Designing a minibinder against an archaeal AsnC/Lrp protein

The target was an archaeal transcription regulator protein containing an AsnC/Lrp ligand binding domain, modelled as this sequence: MLISCEIGEEQLLYSQLKEIPEVKSCLITYGSYDIVAEFTTDTPAQMNEVITTKIRKLQKIRSTITLRVIN

The starting design was a 94-residue minibinder: SPNLATAERDANGEITHIDIELAKEYVNDLPRLGRQLREYAKYVRDPRLFLAALKELKRLVRRIYDVNDPKVKEFLKIVDEVIRILREAIRRAQ

In silico complex, binder last:
Amino acid sequence: MLISCEIGEEQLLYSQLKEIPEVKSCLITYGSYDIVAEFTTDTPAQMNEVITTKIRKLQKIRSTITLRVIN
Amino acid sequence: SPNLATAERDANGEITHIDIELAKEYVNDLPRLGRQLREYAKYVRDPRLFLAALKELKRLVRRIYDVNDPKVKEFLKIVDEVIRILREAIRRAQ
């Protein structure tokens, strides 16, 4: 998941993302206030639940783009 | 035919969230995905984020699919067009 957030909120959002058990890795990108987060679930329905109930509840997110590969 | 991309819009009609799914069995749907992404480019709240996502999407597609497949070639051509449009829009906003 690629995330755009409000200016100056990157560290707070990073800390909130790291508390989510499904988040495997999280990185703040230099030269931008965007975050790259990787997370995994067992099913597409669980992935949609994480996005809608855990990620979207976080304040100061401007935009997200999720790329997923299904096997 | 599965829909490989979904988008959410805010009250102003700007796209705030995009979800893209890739699977090997969906190669024939890639050109339609490309056209959907070209349409999304008109409404994205954050064109810089979308540009970064499209660059990553190209890398994923080249890894997952056969780059010699005509459907993959068509998709990559459309995405390259979208990247060019986004770069121009970002440059004009500076």

The site centred on the target strand from Arg62 to Ile70, with Leu2, Ile3, Ser4, Ser32, Tyr33 and Arg56 nearby. The binder's second strand ran alongside it, joined by backbone hydrogen bonds, while its second helix lay against the target's Leu2, Ile65 and Leu67. All structures and outcomes described here came from computational prediction, and none from experiment. Each variant was made from the best binder so far, called the parent, and compared with it.

The first variant had isoleucine in place of Thr16, aspartate in place of His17 and methionine in place of Leu49, and the modelled interaction was essentially unchanged. Ile16 kept the strand's backbone bonds, Asp17 formed a salt bridge with the target's Arg56, and Met49 reached further, to the target's Ser4 and Tyr33. These additions brought no net gain, and the parent stayed.

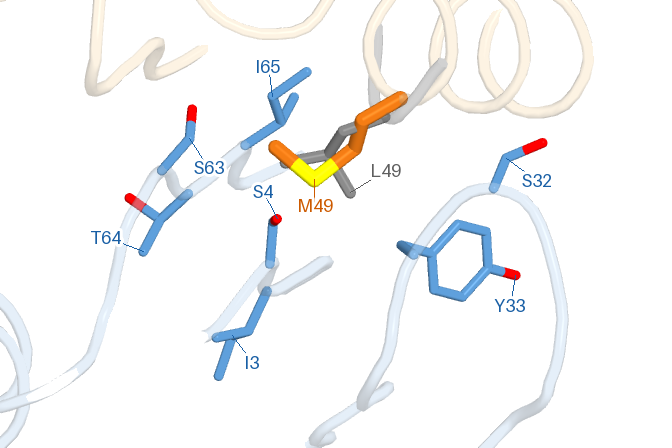
Methionine in place of Leu49 near the target's Ile3, Tyr33 and Ile65, with the old side chain gray, the new one orange and target residues blue. These views use one predicted model apiece and draw its polar contacts as dashes; only those that persist from model to model count as bonds in the text.

Leucine in place of Ile20, glutamine in place of Leu22 and isoleucine in place of Leu49 left the modelled interaction about level. Both strand positions kept their backbone bonds, and Leu20 still touched the target's Leu67. On the helix, Ile49 traded the target's Ser63 and Thr64 for Ser4 and Tyr33. The strand pairing apparently tolerated these side chains, but none was kept.

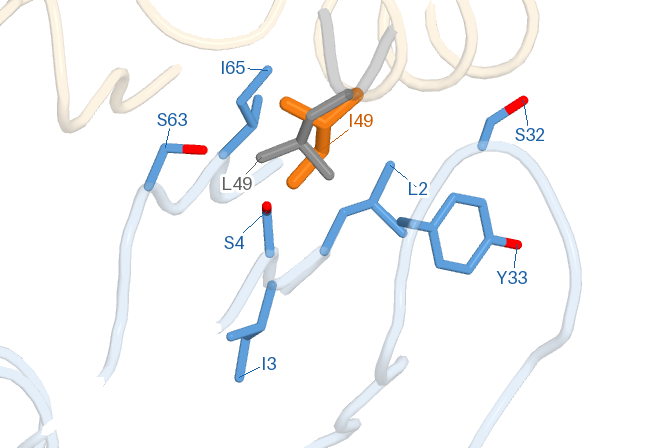
Isoleucine in place of Leu49, with the target's Leu2, Ile3, Tyr33 and Ile65.

With alanine in place of Arg45, phenylalanine in place of Leu49 and glutamate in place of Leu60, the modelled interaction again held steady. Ala45 lost a hydrogen bond to the backbone of the target's Arg62, but also removed a positive charge from beside that arginine. Phe49 spread over more of the target, while Glu60 only grazed the target's Leu67. Gains and losses may have cancelled, and the parent stood.

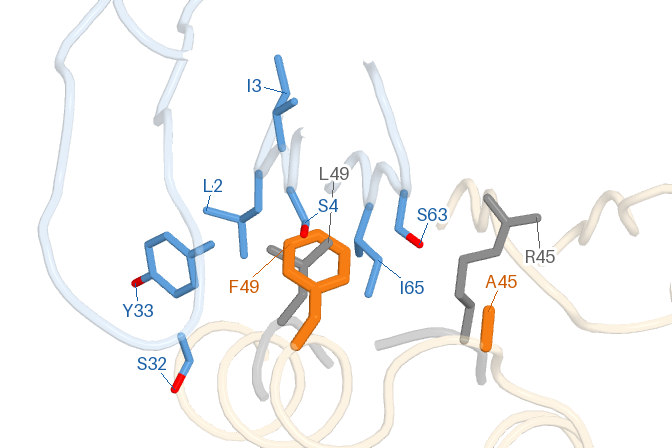
Phenylalanine in place of Leu49 and alanine in place of Arg45, with the target's Leu2, Tyr33 and Ile65.

Tyrosine in place of Thr16 and leucine in place of Arg38 made the modelled interaction stronger. Tyr16 retained the backbone bonds and laid its ring against the target's Ser63, while the binder's His17 gained a hydrogen bond to the backbone of the target's Thr64. Position 38, in the first helix, had no lasting target contact before or after. The ring offered the more visible explanation, although an effect on the binder's fold was also possible. This variant became the parent.

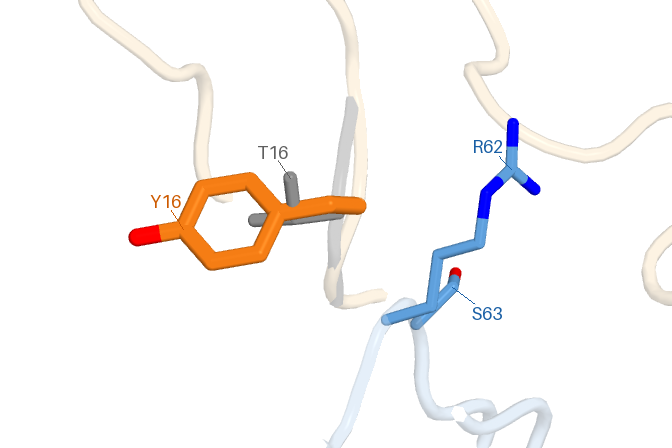
Tyrosine in place of Thr16, beside the target's Arg62 and Ser63.

Arginine in place of Ile20 and glutamine in place of Arg45 made the modelled interaction much weaker, and the binder could no longer be placed reliably on the target. In the parent, Ile20 had rested on the target's Leu67, a poor environment for a long, charged side chain. Since position 45 had earlier accepted alanine, Arg20 was the likelier cause. Both mutations were dropped.

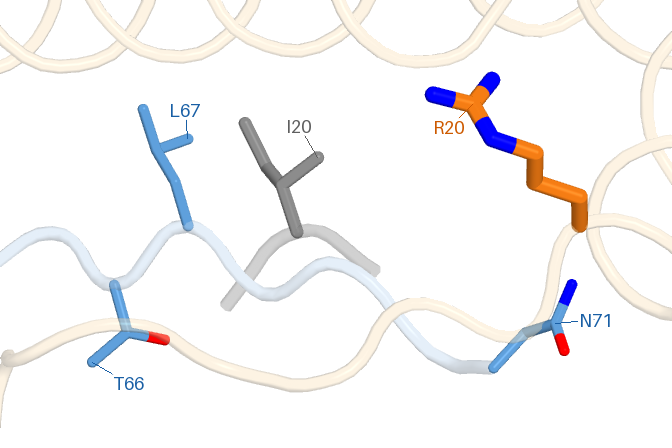
Arginine in place of Ile20, overlaid on the parent's pose, with the target's Thr66, Leu67 and Asn71.

Aspartate in place of Glu21, serine in place of Ala52 and glutamine in place of Glu56 made no real difference to the modelled interaction. The shorter Asp21 still formed a salt bridge with the target's Arg68. Ser52 added a hydrogen bond to the target's Ser32, whereas Gln56 merely brushed the target's Leu67, against which the glutamate had packed. The parent was retained.

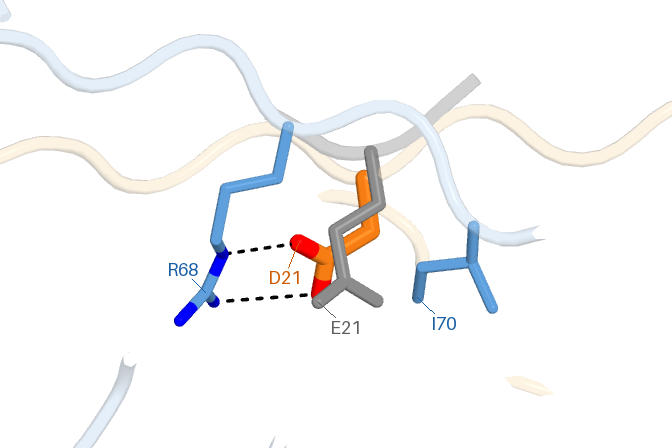
Aspartate in place of Glu21, with the target's Arg68 and Ile70.

The next variant carried asparagine in place of Asp19 and glutamine in place of Leu49, and its modelled interaction was weaker. The parent's Asp19 had made a salt bridge with the target's Arg56 and a hydrogen bond to Thr66, and the neutral asparagine lost both. Gln49 found new hydrogen bonds but gave up packing on the target's Leu2, Ile3 and Tyr33. Burying a polar group means stripping away its water, which new bonds may not repay. Either mutation could have been responsible, and neither was kept.

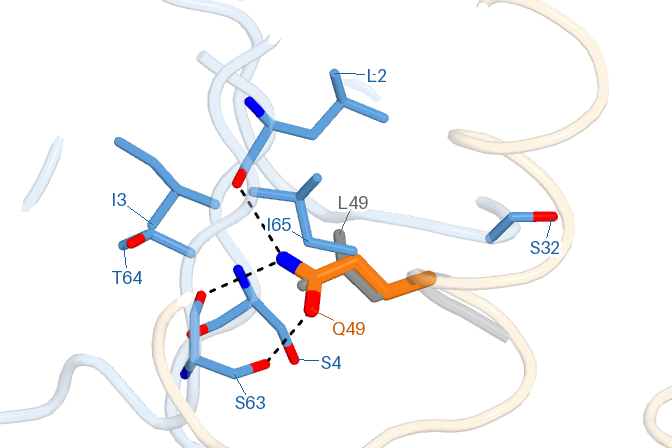
Glutamine in place of Leu49, among the target's Leu2, Ser32, Ser63 and Ile65.

The modelled interaction also weakened with aspartate in place of Glu21 and tyrosine in place of Leu49. Asp21 again held the target's Arg68 and had been tolerated before, so suspicion fell on Tyr49. It kept the leucine's packing partners and added hydrogen bonds to the target backbone from Leu2 to Ser4, yet the binder's Tyr16 lost its bond to the target's Ser63. A bulky ring with a polar tip may have fitted awkwardly here. The parent remained.

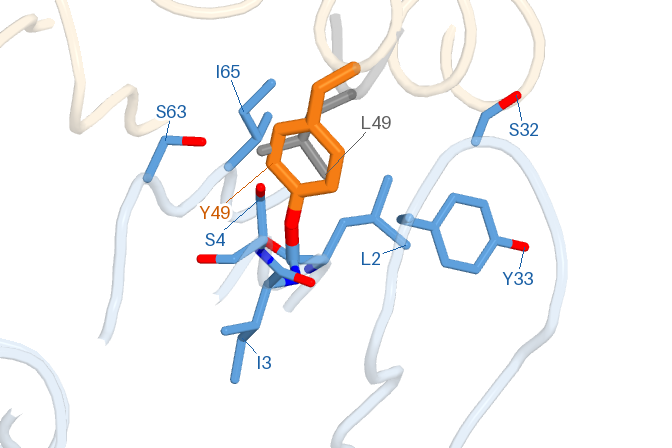
Tyrosine in place of Leu49, with the target's Leu2, Ile3, Ser4 and Tyr33.

Valine in place of Tyr16, leucine in place of Phe50 and methionine in place of Ile83 gave a modelled interaction comparable to the parent's. Val16 kept the backbone bonds without packing on the target's Ser63, Leu50 still touched the target's Ile65, and position 83 stayed clear of the target. The ring at position 16 thus seemed dispensable, at least in this combination. Nothing was carried forward.

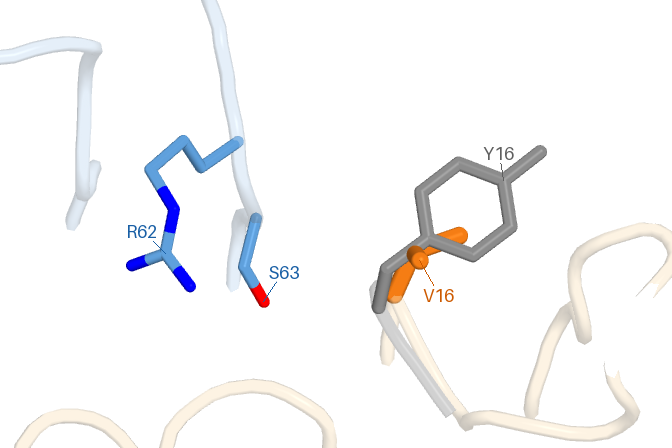
Valine in place of Tyr16, beside the target's Arg62 and Ser63.

Phenylalanine in place of Leu22, serine in place of Lys24 and isoleucine in place of Glu56 strengthened the modelled interaction. Phe22 added packing on the target's Val69, and Ser24, in the loop beyond the strand, came lightly against the target's Ile70 and Asn71. Ile56 replaced a charged group beside the target's Leu67 and also reached its Leu2. Better coverage of nonpolar surface was a plausible reason, though the contributions could not be separated. All three entered the new parent.

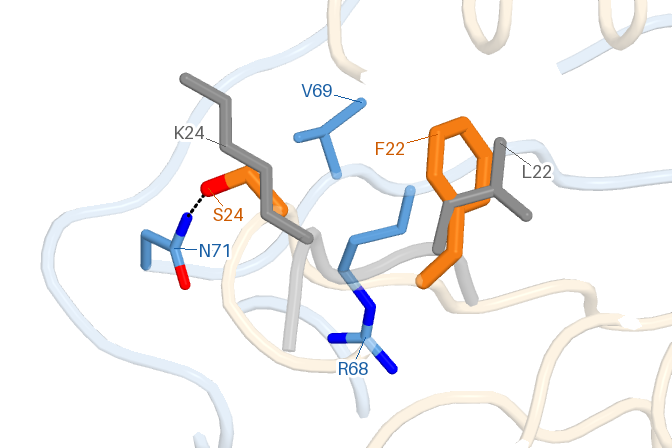
Phenylalanine in place of Leu22 and serine in place of Lys24, with the target's Arg68, Val69 and Asn71.

Leucine in place of Tyr16, phenylalanine in place of Leu49 and methionine in place of Ile56 produced a weaker modelled interaction. Leu16 lost the packing on the target's Ser63, and although Phe49 and Met56 each touched more of the target, the binder's Asp46 lost its hydrogen bond to the target's Ser4 and Phe22 left the target's Val69. Phe49 and an aliphatic residue at 16 had each been tolerated earlier, so no single cause stood out. The variant was discarded.

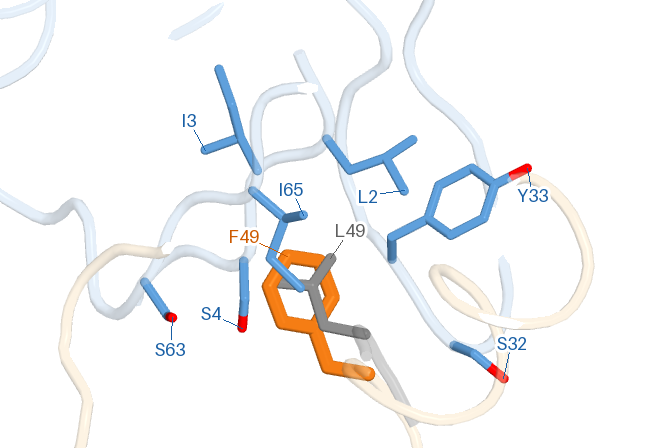
Phenylalanine in place of Leu49, with the target's Ile3, Ser4, Tyr33 and Ile65.

With methionine in place of Ile20 and phenylalanine in place of Leu57, the modelled interaction weakened. Met20 kept its backbone bonds but no longer packed on the target's Leu67. Phe57 did touch that leucine, but the binder's Ile56 lost contact with it, and Asp19 switched its salt bridge from the target's Arg56 to Arg68. The new shapes may have disturbed the fit around Leu67, and the parent was kept.

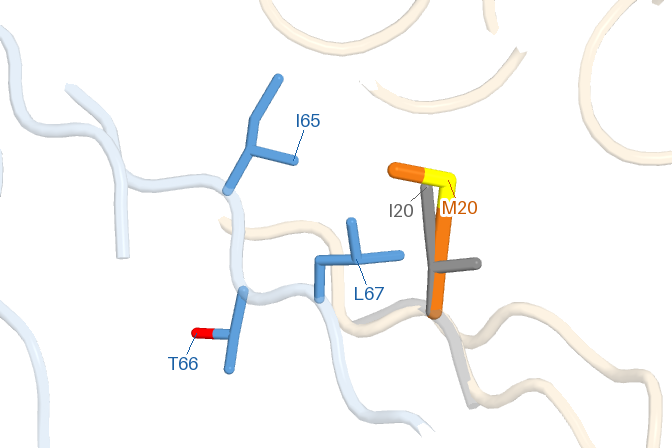
Methionine in place of Ile20, near the target's Ile65, Thr66 and Leu67.

Glycine in place of Ala7, leucine in place of Phe50 and methionine in place of Ala53 yielded a stronger modelled interaction. Ala53 had touched only the target's Ile65, whereas the longer methionine spanned Leu2, Ile65 and Leu67. The binder's Ser24 also gained a backbone bond to the target's Ile70. Gly7 lay off the interface and Leu50 had appeared in a neutral variant, so Met53 was the probable main contributor, perhaps helped by a smaller neighbour at 50. This variant took over as parent.

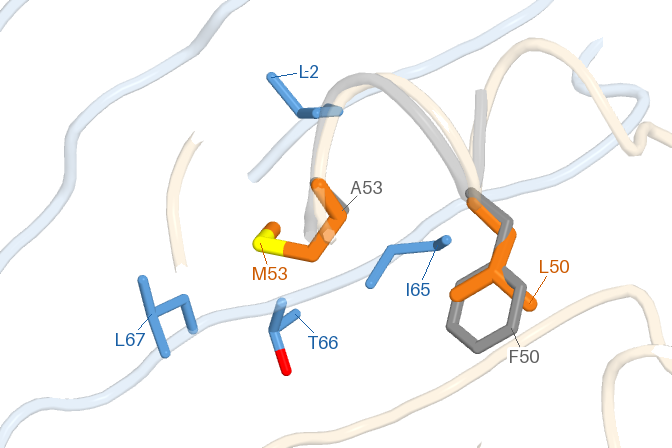
Methionine in place of Ala53 and leucine in place of Phe50, with the target's Leu2, Ile65 and Leu67.

Alanine in place of Ile18, alanine in place of Glu21 and leucine in place of Ala52 left the modelled interaction far weaker. Ala18 still touched the target's Ile65, but with much less side chain to bury. Ala21 could form no salt bridge with the target's Arg68, and Leu52 lay against the target's Leu2 instead of Tyr33. The binder's His17 and Asp19 lost hydrogen bonds too, suggesting a loosened strand. These mutations were rejected.

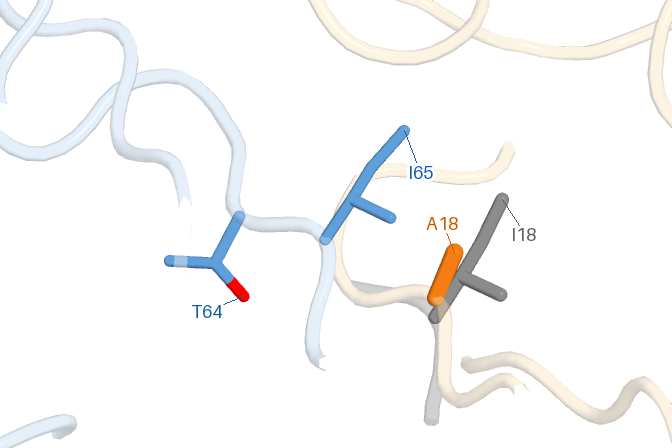
Alanine in place of Ile18, with the target's Thr64 and Ile65.

Leucine in place of Phe22, lysine in place of Ser24 and alanine in place of Met53, all returns to starting residues, sharply weakened the modelled interaction. Ala53 no longer reached the target's Leu2 or Leu67. Lys24 kept the backbone pairing but lost the serine's additional hydrogen bonds to the target's Ile70 and Asn71. Leu22 packed on the target's Val69, so the contacts pointed more towards positions 24 and 53. The parent stayed.

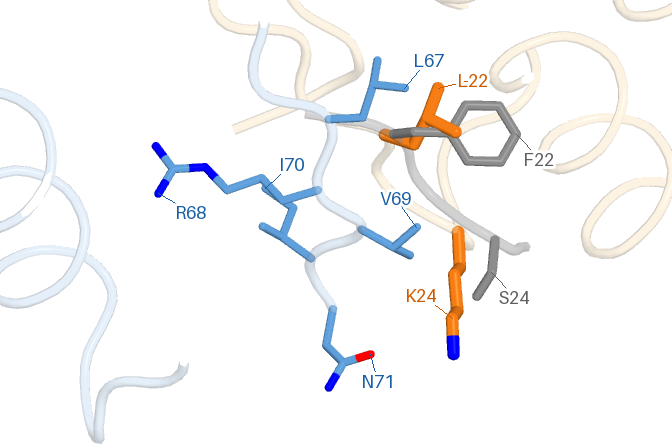
Leucine in place of Phe22 and lysine in place of Ser24, with the target's Val69, Ile70 and Asn71.

Serine in place of Tyr16, glutamine in place of His17 and glutamine in place of Ile18 made the modelled interaction much weaker, with no dependable bound arrangement. In the parent, this stretch had gripped the target from Ser63 to Thr66. Positions 16 and 17 had accepted other residues, so a polar Gln18 against the target's Ile65 was a reasonable but unproven suspect. The variant was set aside.

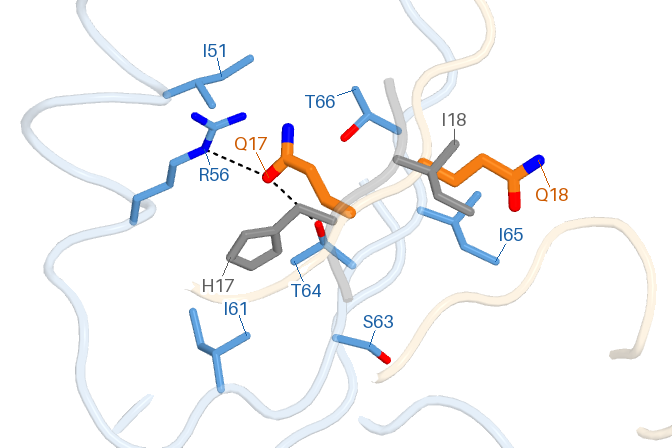
Glutamine in place of His17 and of Ile18, with the target's Arg56, Ser63, Thr64 and Ile65.

The best design overall therefore carried Gly7, Tyr16, Phe22, Ser24, Leu38, Leu50, Met53 and Ile56. Its interface was predicted with confidence, and its modelled interaction was far stronger than that of the starting design.

Its sequence was: SPNLATGERDANGEIYHIDIEFASEYVNDLPRLGRQLLEYAKYVRDPRLLLAMLKILKRLVRRIYDVNDPKVKEFLKIVDEVIRILREAIRRAQ

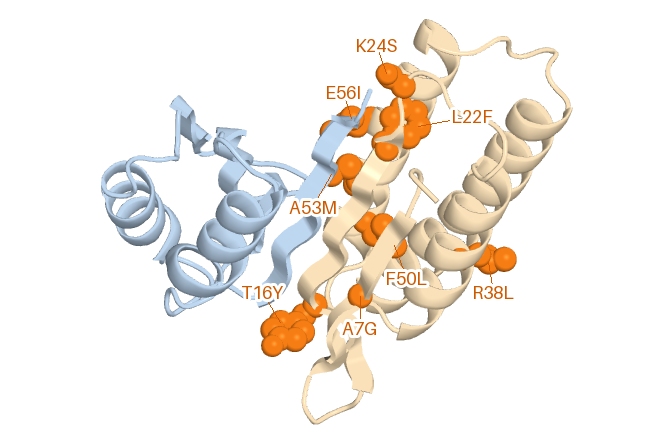
The final complex, with the target pale blue, the binder pale orange and side chains that differ from the start as orange spheres.

The predictions favored a binder whose residues 16 to 24 paired with the target backbone from Ser63 to Ile70. Along that strand, they favored branched nonpolar side chains at 18 and 20 over the target's Ile65 and Leu67, and acidic ones at 19 and 21 facing its Arg56 and Arg68. Serine at 24 suited the strand's end, while the case for aromatic rings at 16 and 22 was less firm. On the helix, they favored leucine or a similar nonpolar residue at 49 and a long, flexible one at 53, covering the target's Leu2, Ile65 and Leu67.

Although no mutation was tested alone, the predictions argued against charged or polar side chains at binder positions 18, 20 and 49, against shrinking 18 or 53 to alanine, and against removing the acids at 19 and 21. Extra hydrogen bonds alone did not ensure a stronger modelled interaction, and the designs that fared best combined an intact strand pairing with well-fitted nonpolar packing beside it.